Side-chain recognition at an ArnR1-like winged helix domain

The target was an ArnR1-like winged helix-turn-helix domain-containing protein from Sulfurihydrogenibium sp. Its sequence, possibly one domain of that protein, was: MKSNIQVEAVKSKVLRGMILDYLYFISPKAVNENIIIKLFIGFYKQEEIIRALFYLADKGYIRVIHDKPKFEYQITAKGIDLLFGDIEDKGVFTERLLYGKH

The site was a largely helical surface of aliphatic and aromatic side chains interspersed with lysines. Against it lay a 92-residue minibinder with this starting sequence: MSEEEKEQERAAEATQYAFKVVVEVMDELLASPEPATEKTYRKFKRKIKRKARKVAKEKGFSDSYGKIGLEFALRVARPLFAFVKFIKEEEQ

The binder's first helix ran past target Val31, Lys38, Leu39 and Phe43, while its third stretched from target Phe25 across Met18 to Val7. All structures were modeled and all outcomes computed, so each effect on binding is a prediction, not a measurement. Each variant carried several swaps of binder residues and was built on, and compared with, the current lead, meaning the best design up to that point.

The first variant had alanine in place of Val23, methionine in place of Ile87 and leucine in place of Glu89. The valine had rested against target Phe43 and the isoleucine against target Val7, while the glutamate grazed target Lys2. Predicted affinity fell. Positions 87 and 89 kept their partners, but Ala23 made no lasting contact, suggesting that a methyl group was too short to reach the ring.

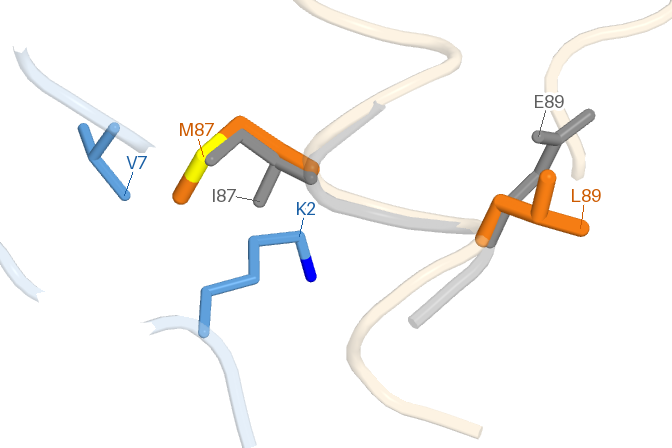
Methionine in place of Ile87 and leucine in place of Glu89 near target Lys2 and Val7, with old side chains gray, new ones orange and target residues blue. Each close-up shows one of several predicted models, with close polar atoms joined by dashes; the discussion ignores those that don't recur across predictions.

Tryptophan in place of Phe83, which had covered target Val7, Val10 and Lys11, came with alanine in place of Glu4, lysine in place of Glu9 and histidine in place of Arg75, all at the interface's fringe. This variant underperformed in silico. Trp83 left target Val7 and reached target Phe43, which lost touch with binder Met26. The larger ring may have disturbed the neighboring packing.

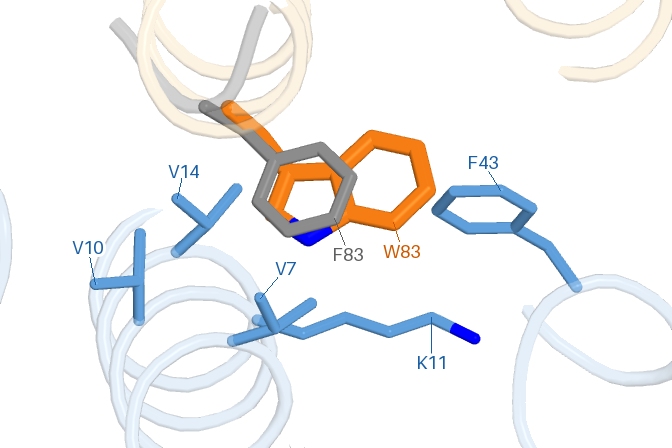
Tryptophan in place of Phe83, with target Val7, Val10, Lys11 and Phe43.

Next came valine in place of Ile48, away from the interface, and valine in place of Glu90, which had formed a salt bridge with target Lys2. The pair was predicted to be harmless but brought no gain, so the starting design remained the current lead. Neither valine engaged the target. The lost bridge was probably worth little, as is common for ion pairs exposed to water.

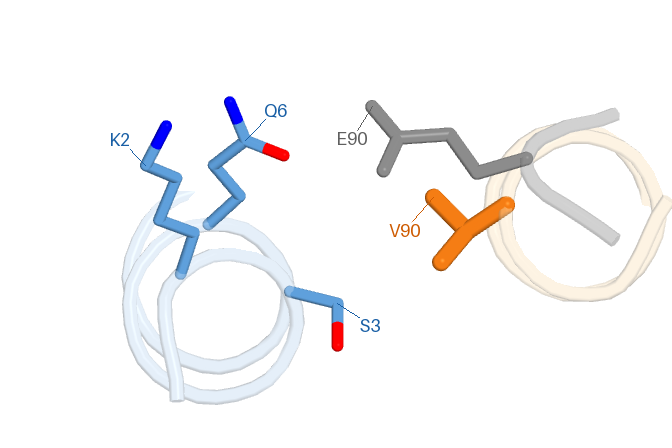
Valine in place of Glu90, beside target Lys2, Ser3 and Gln6.

Another variant put methionine in place of Val23, arginine in place of Glu71 and leucine in place of Val76, where the old residues had touched target Phe43, Phe25 and Met18, respectively. Predicted affinity fell sharply. Each replacement kept its partner, yet binder Met26 lost target Phe43 and binder Phe72 lost target Phe40. Longer side chains may have propped apart surfaces that already fitted.

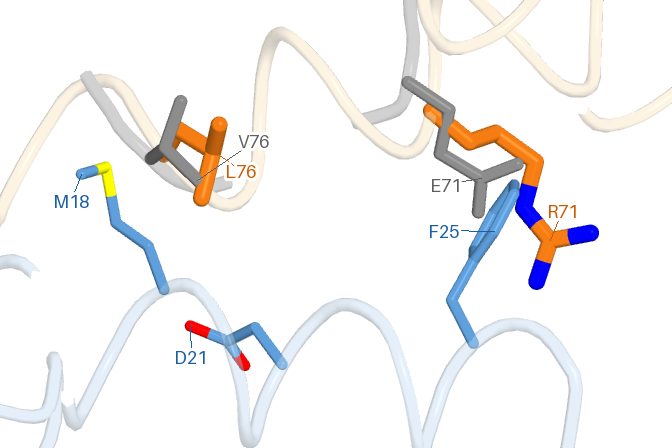
Leucine in place of Val76 and arginine in place of Glu71, with target Met18, Asp21 and Phe25.

Valine in place of Ile68, a neighbor of target Phe25, was paired with leucine in place of Phe83, the ring over target Val7, Val10 and Lys11. The variant outperformed the starting design in silico and became the current lead. Val68 still met target Phe25, while Leu83 settled against target Lys11 and Phe43. A compact nonpolar group perhaps suited that space better than a ring, although neither swap was tested alone.

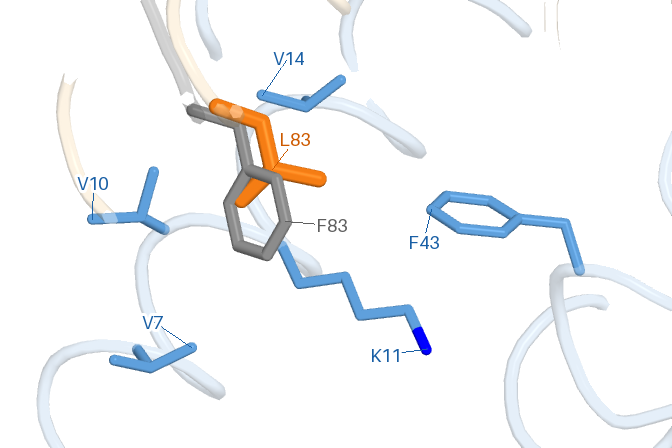
Leucine in place of Phe83, among target Val7, Val10, Lys11 and Phe43.

Leucine in place of Ala12 then accompanied glutamate in place of Val68 and aspartate in place of Phe72. The alanine had skimmed target Tyr22 and Ile35, the valine had touched target Phe25, and the phenylalanine had nestled among target Tyr22, Phe25, Leu39 and Phe40. The set was predicted to be very harmful. The binder could no longer be placed reliably, plausibly because carboxylates are costly to bury against a nonpolar patch.

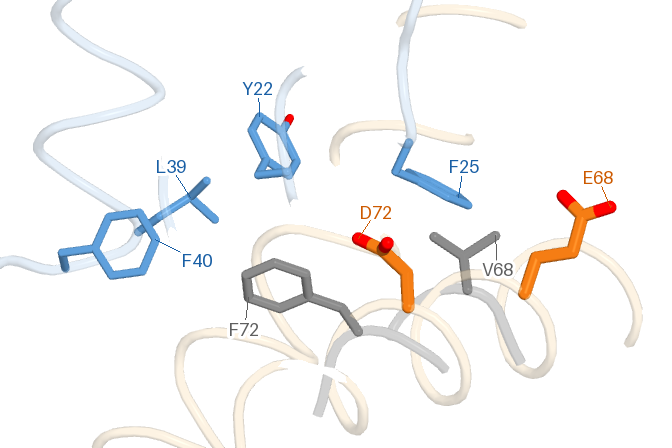
Aspartate in place of Phe72 and glutamate in place of Val68, with target Tyr22, Phe25, Leu39 and Phe40.

The following variant carried phenylalanine in place of Gln8, isoleucine in place of Ala12, aspartate in place of Glu13 and valine in place of Phe86. The glutamine had hydrogen-bonded to the backbone of target Ala30, positions 12 and 13 had made little or no contact, and Phe86 had spanned target Lys2, Gln6, Val7 and Val10. Predicted affinity rose, and all four swaps were carried forward. Phe8 lay against target Lys29 and Val31, Ile12 reached target Ile35, Asp13 formed a salt bridge with target Lys38, and Val86 retained both target valines. A broader grip by the first helix was a likely reason.

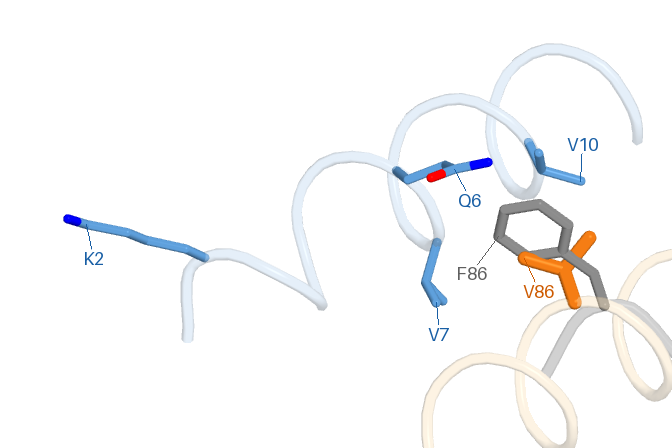
Valine in place of Phe86, near target Lys2, Gln6, Val7 and Val10.

Leucine in place of Val23 was combined with asparagine in place of Pro79 and phenylalanine in place of Leu83. The valine had met target Phe43, the proline target Val14, Met18 and Phe93, and Leu83 target Val10, Lys11 and Phe43. The combination underperformed badly in silico. No trustworthy arrangement of the complex emerged, so crowding and a polar amide in oily surroundings remained only possible explanations.

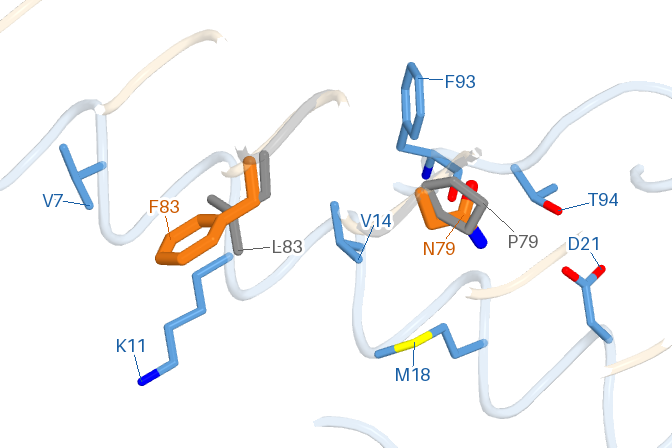
Asparagine in place of Pro79 and phenylalanine in place of Leu83, with target Lys11, Val14, Met18 and Phe93.

Serine in place of Thr15, asparagine in place of Lys20 and valine in place of Glu90 came next. The threonine had leaned on target Leu39 and the glutamate on target Ser3 and Val7, while the lysine had no regular partner. These swaps were predicted to be helpful and entered the current lead. Ser15 and Asn20 only brushed target Leu39 and Gly42, but Val90 kept its position's contacts, and binder Phe19 and Phe72 gained target Phe43 and Leu39, respectively. The smaller serine may have let those rings settle closer.

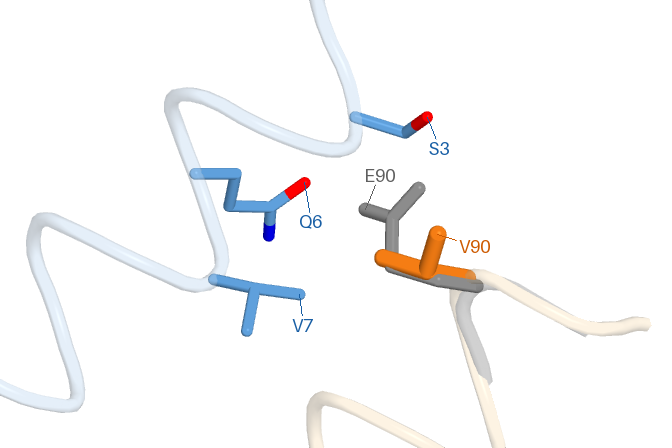
Valine in place of Glu90, with target Ser3, Gln6 and Val7.

A further variant had lysine in place of Phe19, phenylalanine in place of Val23, glycine in place of Arg75 and asparagine in place of Ala82. Phe19 had sat among target Met18, Phe40 and Phe43, sharing the last with Val23. The arginine had formed a salt bridge with target Asp21, and the alanine had touched target Phe93. Predicted affinity fell steeply. Lys19 hydrogen-bonded to the backbone of target Lys38 and Asn82 to target Glu95, but the binder shifted and its previous hold on Lys38 loosened. Neither these bonds nor Phe23, against target Phe40 and Phe43, seemed to make up for the losses.

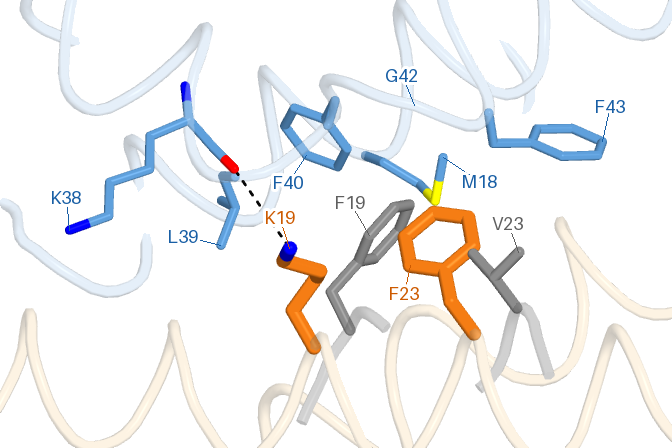
Lysine in place of Phe19 and phenylalanine in place of Val23, with target Met18, Lys38, Phe40 and Phe43.

Isoleucine in place of Phe19, in that same cluster, was tried with leucine in place of Met26, another partner of target Phe43. In silico, the variant underperformed by a wide margin. Ile19 touched target Leu39 and Phe40 without reaching Met18 or Phe43, and Leu26 lost steady contact. Nonpolar character was apparently insufficient without the reach and shape of the original residues.

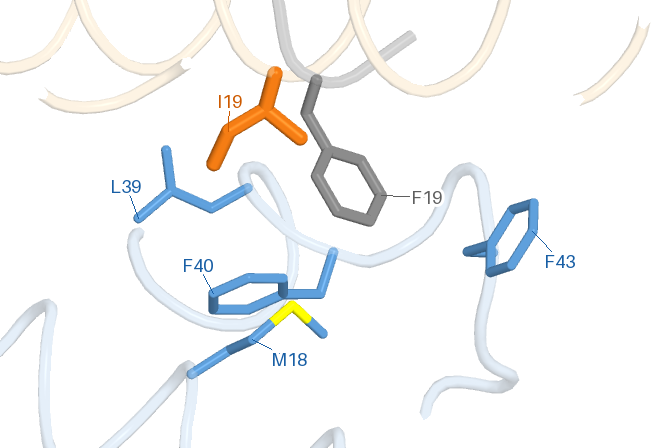
Isoleucine in place of Phe19, among target Met18, Leu39, Phe40 and Phe43.

Serine in place of Arg78, which had grazed target Phe93, came with glutamine in place of Leu83, which had fitted among target Val10, Lys11 and Phe43. The pair was predicted to be harmful. Ser78 stayed peripheral, while Gln83 hydrogen-bonded to target Tyr44 and touched target Lys11 and Val14, giving up Val10 and Phe43. The new bond probably failed to repay the lost packing and the cost of stripping water from an amide.

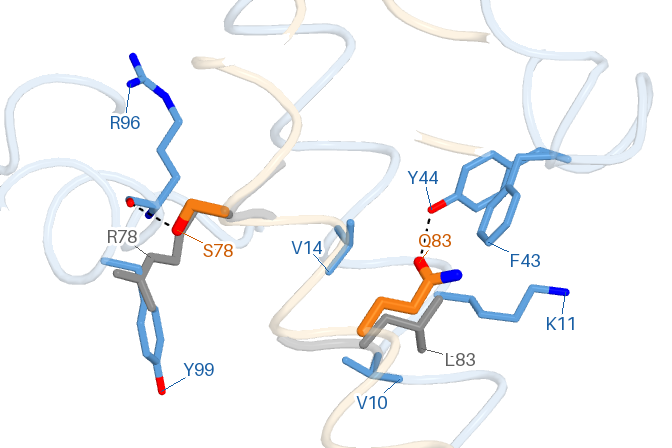
Glutamine in place of Leu83 and serine in place of Arg78, with target Val10, Lys11, Phe43, Tyr44 and Arg96.

Glycine in place of Ser15 and asparagine in place of Val23 altered a faint contact with target Leu39 and a firmer one with target Phe43. A large fall in predicted affinity followed. Both new residues merely skimmed the target, and the salt bridge and hydrogen bond to target Lys38 disappeared. Glycine may have destabilized the helix, while asparagine probably offered the ring a poorer surface.

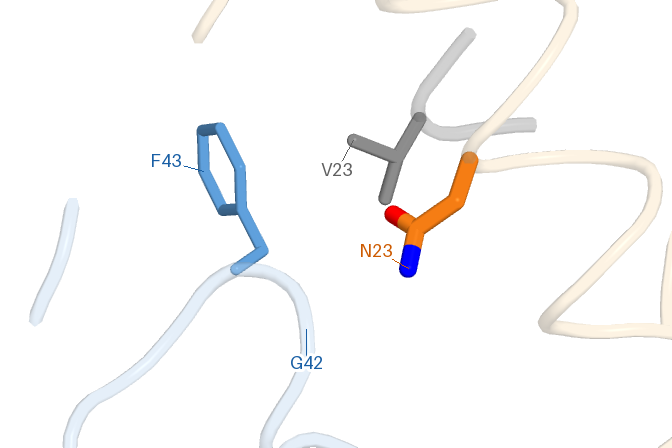
Asparagine in place of Val23, beside target Gly42 and Phe43.

Another set comprised phenylalanine in place of Ile12, tyrosine in place of Gln16, valine in place of Phe72 and valine in place of Pro79. The first two positions had held target Lys38, Phe72 had met target Tyr22, Leu39 and Phe40, and the proline target Met18 and Phe93. The variant strongly underperformed in silico. The binder moved, Tyr16 lacked the glutamine's hydrogen bond, and Val72 touched only target Phe25. Phe12 and Val79 found additional partners, apparently without offsetting those losses.

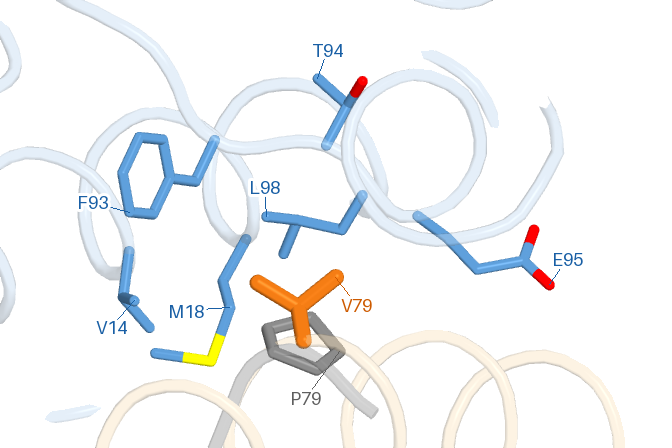
Valine in place of Pro79, with target Val14, Met18, Phe93, Thr94 and Glu95.

Glutamine in place of Asn20, which had brushed target Gly42, was paired with phenylalanine in place of Tyr65, which had no stable target partner. Predicted affinity was essentially unchanged, and the current lead stood. Neither replacement made lasting contact, consistent with conservative swaps outside the core of the interface.

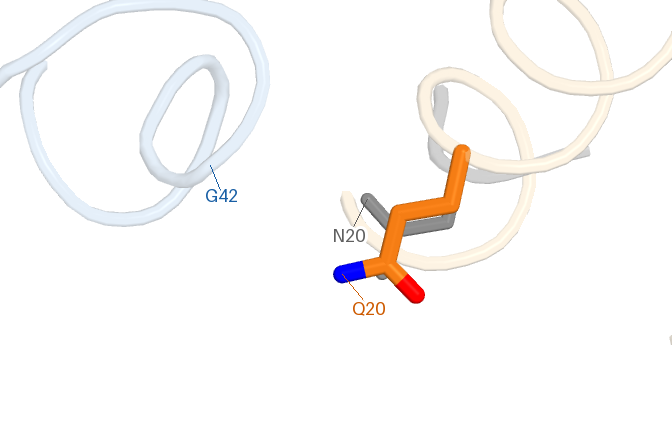
Glutamine in place of Asn20, near target Gly42.

Along the third helix, a variant put aspartate in place of Glu71, alanine in place of Pro79, methionine in place of Leu80 and lysine in place of Leu83. Together the old residues had covered target Val10, Lys11, Met18, Phe25, Phe43 and Phe93. The swaps were predicted to be severely harmful. The binder shifted, Asp71 left target Phe25, and Met80 and Lys83 both missed target Phe43. Lys83 lay against target Lys11, where repulsion may have compounded the lost packing.

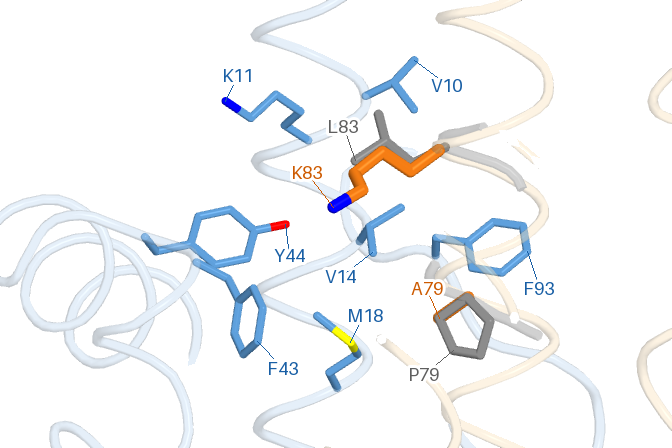
Lysine in place of Leu83 and alanine in place of Pro79, with target Lys11, Met18, Phe43 and Phe93.

Aspartate in place of Gln16, the hydrogen-bond partner of the target Lys38 backbone, came with serine in place of Phe72, the ring against target Tyr22, Leu39 and Phe40. Predicted affinity fell. Asp16 still touched target Lys38 but made no such bond, probably because a carboxylate cannot donate one. Ser72 only grazed target Phe25, and a new hydrogen bond from binder Ser15 to target Tyr22 seemed insufficient compensation.

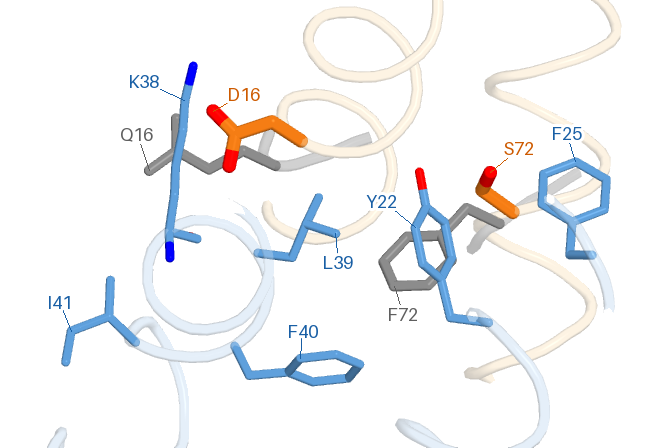
Aspartate in place of Gln16 and serine in place of Phe72, with target Tyr22, Phe25, Lys38, Leu39 and Phe40.

The best design overall thus carried Phe8, Ile12, Asp13, Ser15, Asn20, Val68, Leu83, Val86 and Val90. It far outperformed the starting design in silico, and its interface was modeled with confidence. Its sequence was: MSEEEKEFERAIDASQYAFNVVVEVMDELLASPEPATEKTYRKFKRKIKRKARKVAKEKGFSDSYGKVGLEFALRVARPLFALVKVIKEVEQ

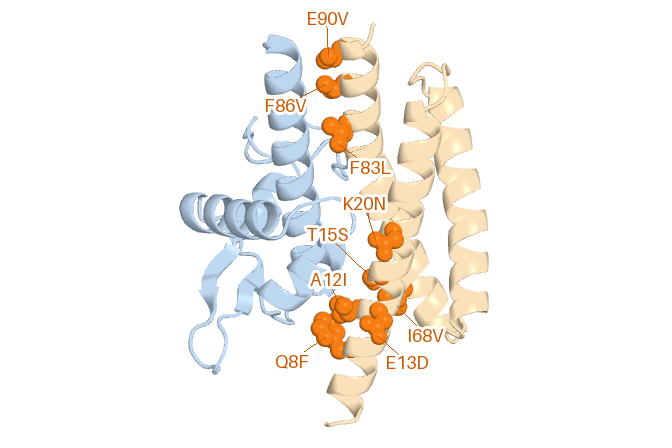
The final complex, with the target pale blue, the binder pale orange and side chains that differ from the start as orange spheres.

The predictions favored a binder with two aromatic anchors, Phe19 against target Met18, Phe40 and Phe43, and Phe72 against target Tyr22, Leu39 and Phe40. Around them they favored closely sized nonpolar residues: binder Val23, Met26, Leu80 and Leu83 at target Phe43, binder Val76 and Pro79 at target Met18, and binder Val86, Ile87 and Val90 at target Val7. Early in the first helix, the preferred pattern was a ring at position 8, a branched nonpolar group at 12, an acid at 13 for the charge of target Lys38 and an amide at 16 for its backbone.

Because swaps always came in groups, these preferences were inferences. The predictions argued against replacing either anchor with a smaller or polar residue, changing the size or polarity of binder position 23, and putting a ring, amide or charge at 83. They tolerated conservative changes outside the core, but did not reward new hydrogen bonds gained at the expense of nonpolar packing.